# A nanobody against the phosphocarrier protein HPr

The target was the phosphocarrier protein HPr from a Planctomycetota bacterium.

Target sequence: MELRRTVHVVNEQGLHARPCHAVVAMALEYLAELSVCHGEYQVNGKSILSLMTLNAPQGTELLLVASGADAAQLLDVLEDLFRAGFAIGES

Starting nanobody, numbered sequentially along the chain: QVQLVESGGGLVQPGGSLRLSCAASGIDFSGSYPGWYRQAPGKQRELVARSLISGSTDYADSVKGRFTISRDNDKSTVYLQMNSLKPEDTAVYYCNIQKLLGGDYSVLNSWGQGTQVTVSS

Modelled complex:
Amino acid sequence: MELRRTVHVVNEQGLHARPCHAVVAMALEYLAELSVCHGEYQVNGKSILSLMTLNAPQGTELLLVASGADAAQLLDVLEDLFRAGFAIGES
Amino acid sequence: QVQLVESGGGLVQPGGSLRLSCAASGIDFSGSYPGWYRQAPGKQRELVARSLISGSTDYADSVKGRFTISRDNDKSTVYLQMNSLKPEDTAVYYCNIQKLLGGDYSVLNSWGQGTQVTVSS
């Protein structure tokens, strides 16, 4: 079953290399397939290079599309990362 | 090393309540996604509840309204309050933490050893 979730790019610098890496690193912890769409343009959400081609600035609306046993959990954590503007805690 | 220790499981009658605790050591809870999963014999592990950094929570449909997750970042502890327990809630309950580490872009994904919850008359 394919699940969909709309997210917004809220961080000032947009979907640049650091947020793309965060998306991929987190998505790789899940079995679900992930695609990220900007309009009709769709890329593999588990590929840093593919995500960077979106070049999505602040304010961009993206559609996350996931399928697999843990797709809902993946979408929930990714939505949370986008909502937080990719602010990552330090260890 | 990161360690997760669950406590609070046990045997309870239907309709009863239990409170699970998971104390983490070796990790700061801020910016993490602590949660509870459960696994009954012969079934796959399933999400029960997960706390998000935005303040939102994920609940399995089967536990909504009955279970409440909460966290205490200062104590690096996550809790699961389980009310109105049913026999189908019988399972081993596992604490899990996911955290994206900014320094090397790795993900910490740690599990506890589990605590048994049995709901039986």

All structures here were computed, and every effect on binding is a prediction drawn from them, not a measurement.

## 1. S56D/K99R/V107A

With S56D/K99R/V107A, predicted binding was weaker than for the starting nanobody, which remained the baseline. In CDR2, D56 turned a marginal contact with target R83 into a salt bridge. In CDR3, R99 formed hydrogen bonds to target S91 and the G89 backbone, where lysine had held no lasting contact. V107 had rested against target A25 and E29, but alanine reached only E29. The added polar contacts may not have repaid the lost packing.

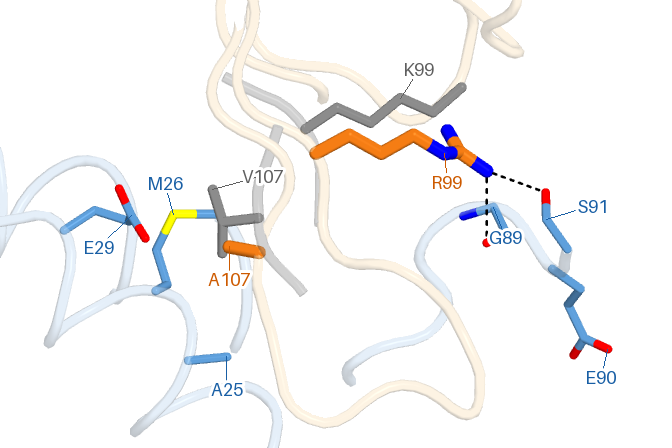
V107A and K99R near target A25, E29, G89 and S91, with old side chains gray, new ones orange and target residues blue. These views use one predicted model apiece and draw its polar contacts as dashes; the discussion ignores those that don't recur across predictions.

## 2. D28P/Y105F/V107I

D28P/Y105F/V107I was predicted to destabilize the complex. Binder D28, in CDR1, had no stable contact to lose. Binder Y105, which lay against target R18 and H21, gave up its hydroxyl, while position 107 grew by one carbon beside target A25 and E29. The mutant could not be placed reliably, leaving the cause unresolved.

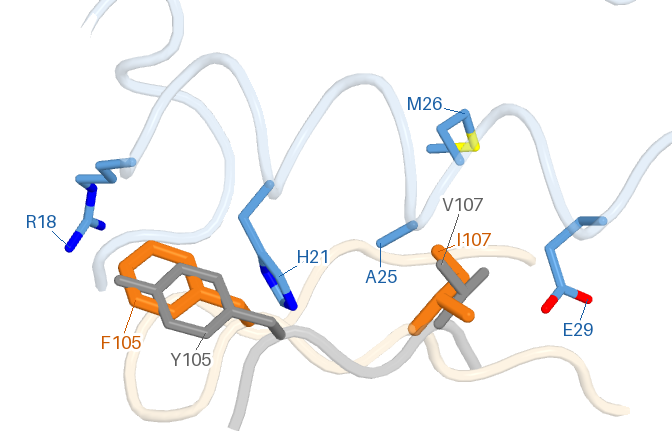
Y105F and V107I with target R18, H21, A25 and E29.

## 3. D28G/L101I/Y105G

The D28G/L101I/Y105G mutant was predicted to bind much more weakly. Neither D28 nor L101 of the nanobody had touched the target consistently, but glycine at 105 removed the ring that met target R18 and H21. Lost packing or a floppier CDR3 could have contributed, although the mutant's position was too uncertain to tell.

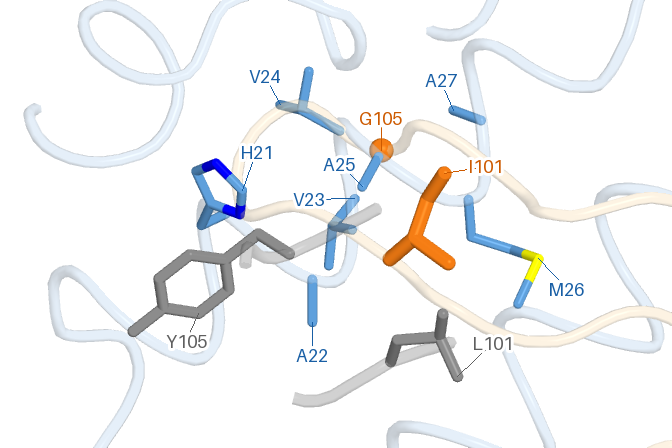
Y105G and L101I laid onto the baseline pose, near target H21, A22, A25 and M26.

## 4. R50Q/S54Y/L100H

Predicted binding was far weaker for R50Q/S54Y/L100H. In the baseline, binder R50 hydrogen-bonded to target Y30 and the Q73 backbone, S54 bonded to target D80, and L100 packed against target A22 and I88. Glutamine shortens the first side chain, tyrosine greatly enlarges the second, and histidine brings polarity to a nonpolar contact. Any of these might have been costly, and no dependable structure emerged to separate them.

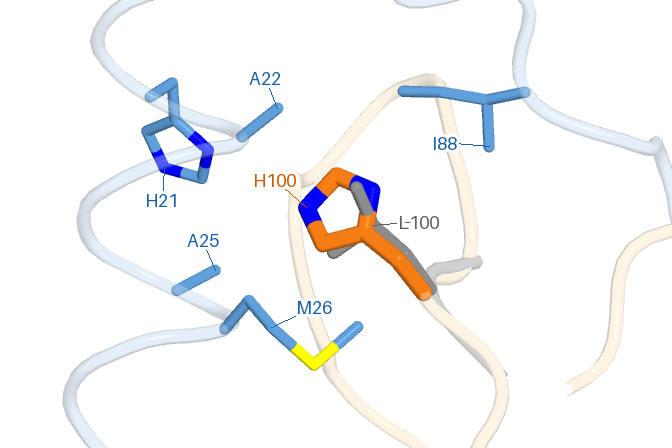
L100H superimposed on the baseline pose, with target A22, M26 and I88.

## 5. S56I/L100V/L101P

S56I/L100V/L101P was predicted to destabilize the complex severely, and the binding mode became uncertain. Binder S56 had only grazed target R83. Valine at 100 may have been too short to span target A22 and I88 as leucine did, while the adjacent proline would restrict the CDR3 backbone.

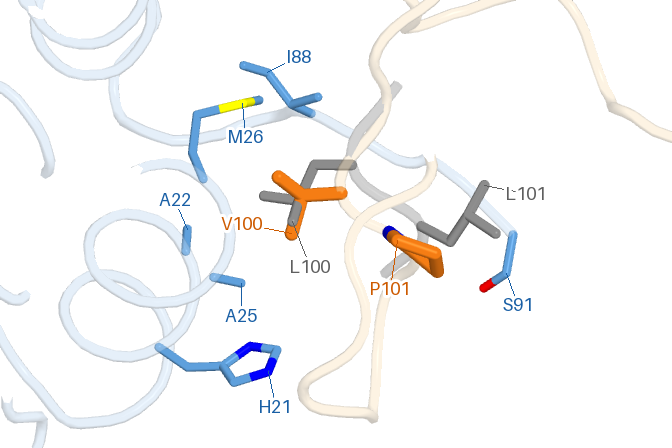
L100V and L101P near target A22, M26 and I88.

## 6. L52G/I53P/V107I

The L52G/I53P/V107I mutant was predicted to bind far worse. Target D80 had received packing from binder L52 and a hydrogen bond from the I53 backbone. Glycine has no side chain to pack, and proline has no amide hydrogen to donate, so this part of CDR2 plausibly lost its hold. No reliable structure confirmed that or clarified the role of V107I.

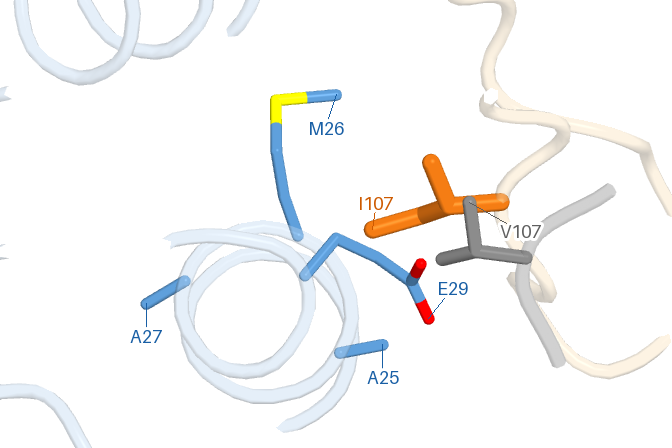
V107I beside target A25, M26 and E29.

## 7. L52R/S54V/Q98Y

For L52R/S54V/Q98Y, predicted binding was much weaker. Arginine at 52 might seem a natural partner for target D80, but it replaced a nonpolar packing residue, while valine at 54 removed a hydroxyl that bonded to the same aspartate. In CDR3, a bulky ring replaced the glutamine that hydrogen-bonded to target Y30. The new contacts could not be established.

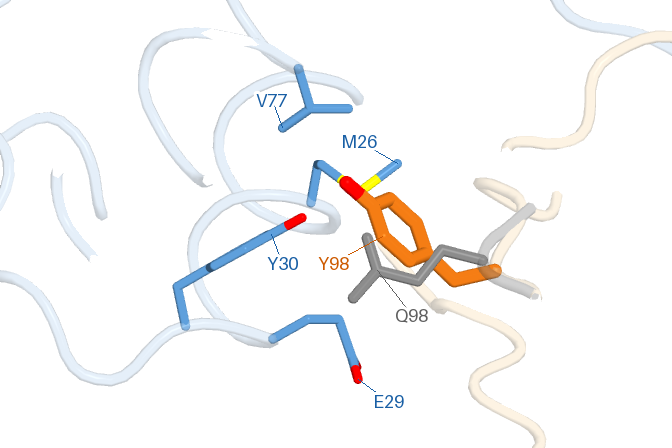
Q98Y overlaid on the baseline pose, among target M26, E29, Y30 and V77.

## 8. K99Y/L100F/Y105F

K99Y/L100F/Y105F was predicted to bind worse than the baseline. Binder K99 had made no regular contact, and position 105 kept a ring that could in principle meet target R18 and H21. Phenylalanine at 100 may have fitted target A22 and I88 less well than leucine, but the modeled placement was too doubtful to show it.

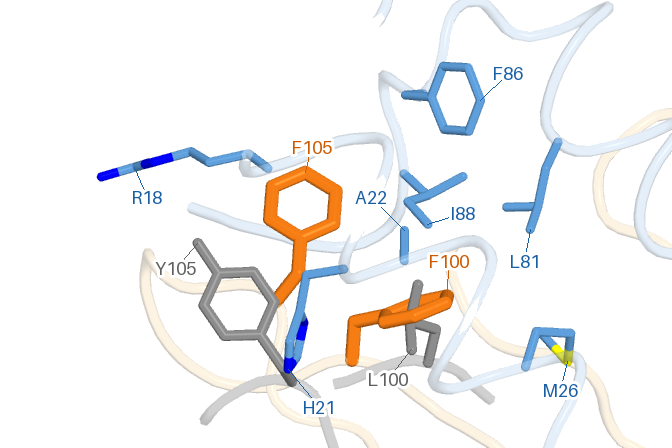
L100F and Y105F with target R18, H21, A22 and I88.

## 9. S54D/L100F/Y105K

A large destabilization of the complex was predicted for S54D/L100F/Y105K. Besides repeating the phenylalanine at 100, this mutant put a carboxylate where binder S54 had bonded to target D80, and a positive charge where Y105 had lain against target R18. Repulsion between like charges was a reasonable inference at both sites, though no trustworthy pose was found.

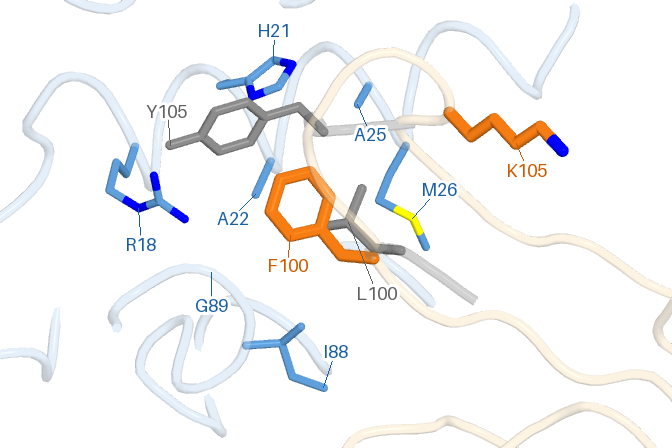
L100F and Y105K near target R18, H21, A22 and I88.

## 10. Y33R/L52I/S56Y

Y33R/L52I/S56Y was predicted to bind far more weakly. Binder Y33, in CDR1, had covered target M26 and V77 and hydrogen-bonded to D80, and a charged arginine probably suited that partly nonpolar surface poorly. The other changes altered the branching at 52, next to target D80, and added bulk at 56, near target R83. Their effects could not be read from the uncertain model, and the starting nanobody was still the baseline.

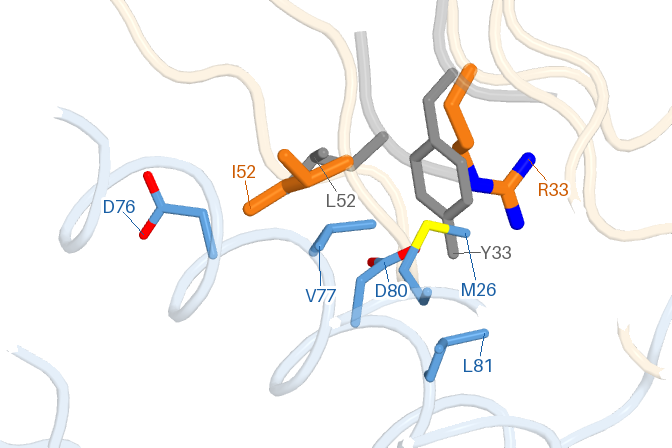
Y33R and L52I placed on the baseline pose, with target M26, V77 and D80.

## 11. Q98L/Y105F/S106G

Q98L/Y105F/S106G was predicted to bind much more tightly, and it became the baseline. Binder Q98 had hydrogen-bonded to target Y30, whereas L98 packed against target M26 and E29. Leucine suits both methionine and the aliphatic stem of glutamate. F105 no longer held target R18 or H21, and G106 just brushed H21, where serine had made no sustained contact.

The whole nanobody also shifted. In its framework, Y37 bonded to the backbone of target E29, Q44 met target L31, and L47 met target Y30. Binder R50 lost its bond to the target Q73 backbone, and V107 left target E29. Nonpolar packing at 98 and added flexibility at 106 may have favored this arrangement, but no change was tested alone. Y105F had also appeared in two mutants with weaker predicted binding, so its own effect stayed unclear.

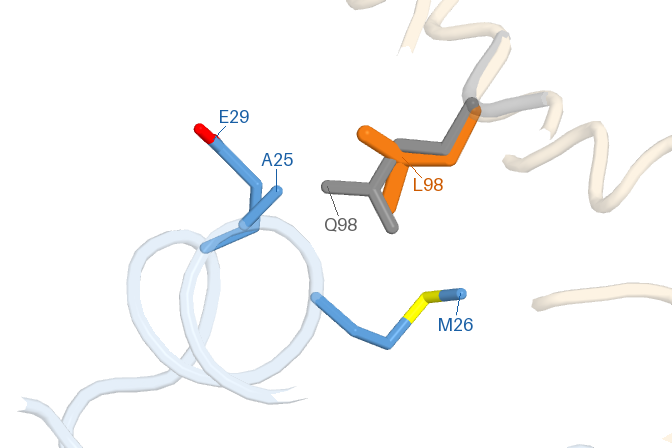
Q98L with target A25, M26 and E29, the previous binder laid onto the new pose.

## 12. L52F/D58S/N109S

Predicted binding was stronger again with L52F/D58S/N109S, and these changes were carried into the baseline. F52 covered target D76, V77 and D80, as leucine had after the shift, but with a broader face. Binder D58 had sat close to the like charge of target D76. Serine removed that pairing and formed a hydrogen bond to D76, a plausible source of the gain. In CDR3, S109 gave up asparagine's hydrogen bond to target E29.

Elsewhere, binder L47 gained a backbone hydrogen bond with target Q73, L100 packed against target M26, and D104 against target H21. Binder Y33 lost its contacts with target D80, and Y37 its bond to target E29.

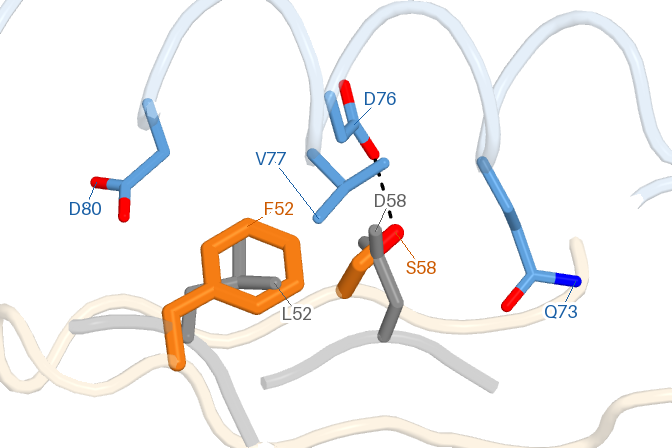
L52F and D58S facing target Q73, D76, V77 and D80.

## 13. F52E/S58R/L101V

The F52E/S58R/L101V mutant was predicted to bind much worse. Glutamate at 52 replaced the ring with a negative charge beside target D76 and D80, inviting repulsion. Arginine at 58 could in principle pair with D76, but it displaced a serine already bonded there. Binder L101 had only skimmed target E90. With no credible pose, these effects could not be weighed.

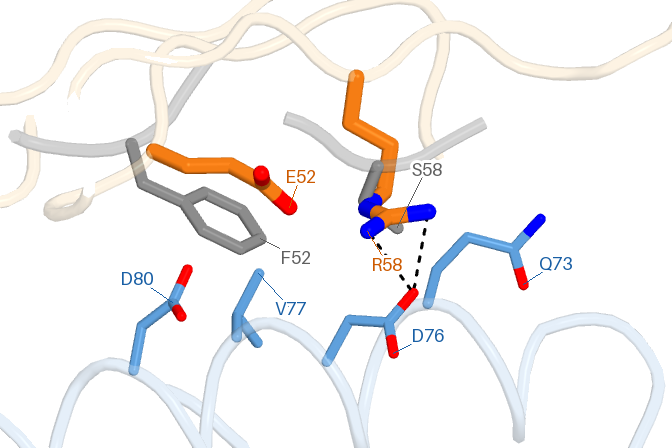
F52E and S58R with target Q73, D76, V77 and D80.

## 14. D28P/F52G/I53A

D28P/F52G/I53A was predicted to destabilize the complex greatly. In place of the ring's packing across target D76, V77 and D80, G52 kept only a faint contact with D80. The nanobody shifted, and its L47 lost the bond to target Q73. Binder P28 reached target S91, while Y33 and the backbones of A53 and S54 gained hydrogen bonds to target D80. These additions apparently could not make up for the lost contacts.

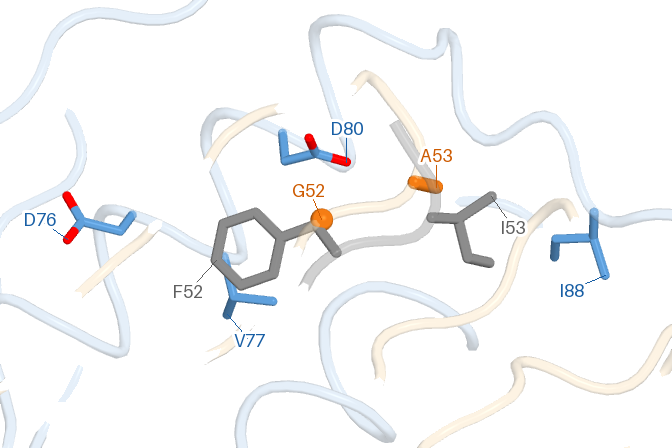
F52G and I53A near target D76, V77, D80 and I88.

## 15. F52N/L101K/D104Y

With F52N/L101K/D104Y, predicted binding was far weaker. The smaller, polar N52 touched target D80 but no longer D76 or V77, and the hydrogen bonds from binder L47 to target Q73 and from S58 to target D76 disappeared. K101 found no lasting partner. Other CDR3 contacts grew: Y104 reached target A17 as well as H21, L100 met target A22, and V107 met target A25. This suggested that extra CDR3 packing did not offset a loosened CDR2.

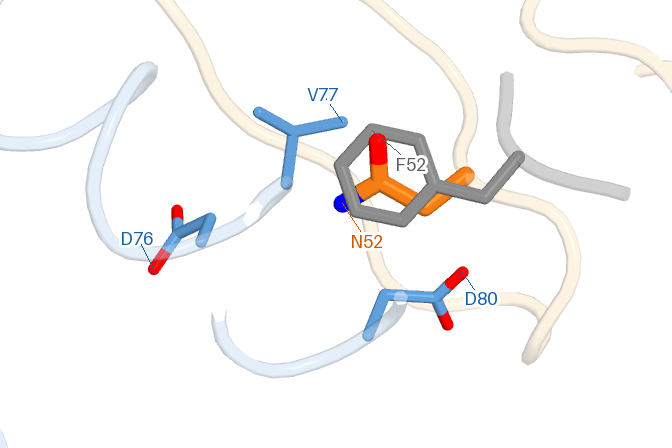
F52N beside target D76, V77 and D80.

## 16. Y33F/F52R/L100T

Y33F/F52R/L100T was predicted to bind much more weakly, and its orientation was unresolved. Binder position 33 kept a ring for target M26 and V77, but arginine replaced the ring at 52, and a small polar threonine replaced the leucine lying on target M26. Poorer cover of this nonpolar patch was a possible cause. As in mutant 7, offering arginine to the target's aspartates brought no evident benefit.

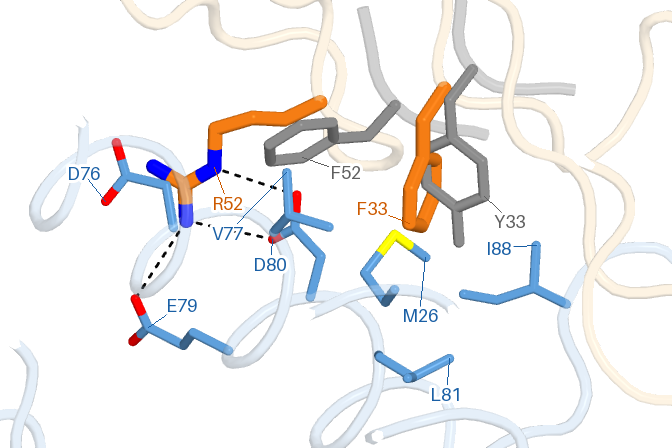
F52R and Y33F with target M26, D76, V77 and D80.

## 17. F52L/I53W/S109R

The F52L/I53W/S109R mutant was predicted to bind worse. Leucine at 52 still reached target D76, V77 and D80. W53 packed against target A84 and I88, where isoleucine had scarcely touched I88, and the backbones of binder residues 53 and 54 bonded to target D80. R109 formed a salt bridge with target E29. These richer contacts did not explain the outcome.

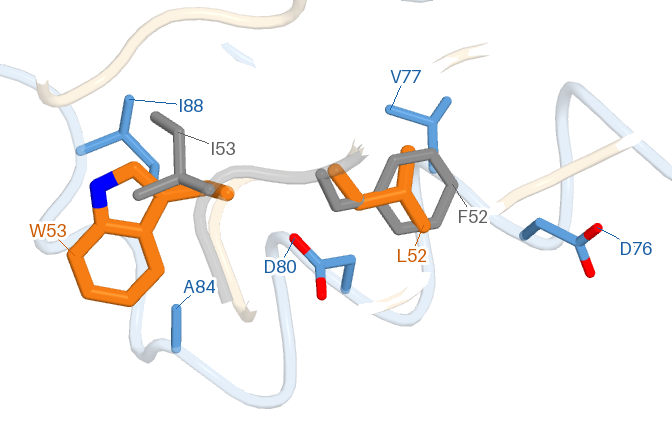
F52L and I53W among target D76, V77, D80, A84 and I88.

## 18. F52I/S58P/S109T

Predicted binding was much weaker for F52I/S58P/S109T. Proline at 58 removed the hydroxyl suited to target D76 and may have distorted the binder's strand. Isoleucine kept position 52 nonpolar but lacked the flat ring, while the change at 109 affected only a slight contact with target E29. The mutant had no well-defined placement, so the cause remained open.

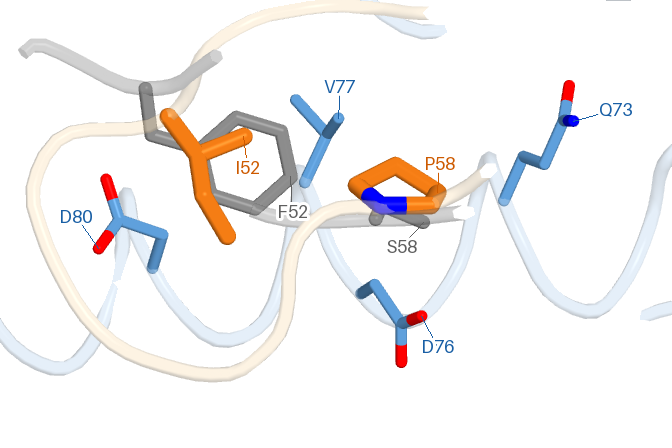
F52I and S58P near target Q73, D76, V77 and D80.

## What this target asks of a binder

The best design was mutant 12, which combined L52F/D58S/N109S with Q98L/Y105F/S106G. It was predicted to bind far more tightly than the starting nanobody, through a confidently modeled interface.

Final sequence: QVQLVESGGGLVQPGGSLRLSCAASGIDFSGSYPGWYRQAPGKQRELVARSFISGSTSYADSVKGRFTISRDNDKSTVYLQMNSLKPEDTAVYYCNILKLLGGDFGVLSSWGQGTQVTVSS

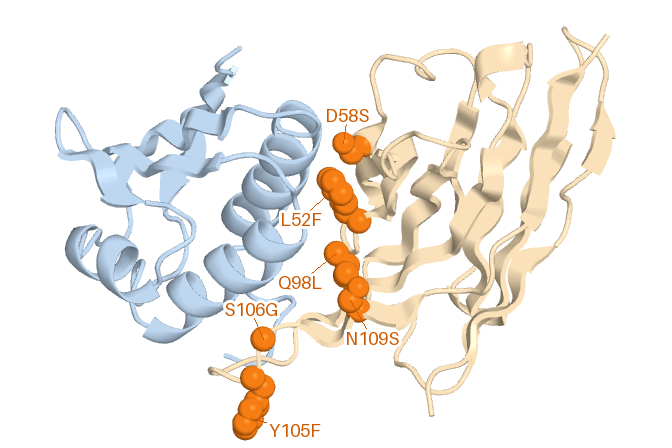
The final complex, with the target pale blue, the binder pale orange and side chains that differ from the start as orange spheres.

The predictions favored nonpolar and aromatic cover of two helical stretches of HPr. Binder Y33 lay across target M26 and V77, F52 across target D76, V77 and D80, and L100 on target M26. Binder L98 and V107 packed against target E29, D104 against target H21, and framework L47 against target Y30 and Q73. Around this packing, the favored design used small neutral hydrogen-bond donors, S54 for target D80 and S58 for target D76, with the longer R50 reaching target Y30.

The predictions argued against glycine, polar or charged residues at binder position 52, against replacing leucine at 100, and against acidic side chains facing target D76 or D80. Prolines introduced into the binding loops appeared only in mutants with weaker predicted binding, as did new salt bridges to target R83 or E29. Because every mutant combined several changes, these preferences are inferences, but together they favor preserving the central packing and its serine hydrogen bonds over adding contacts at the rim.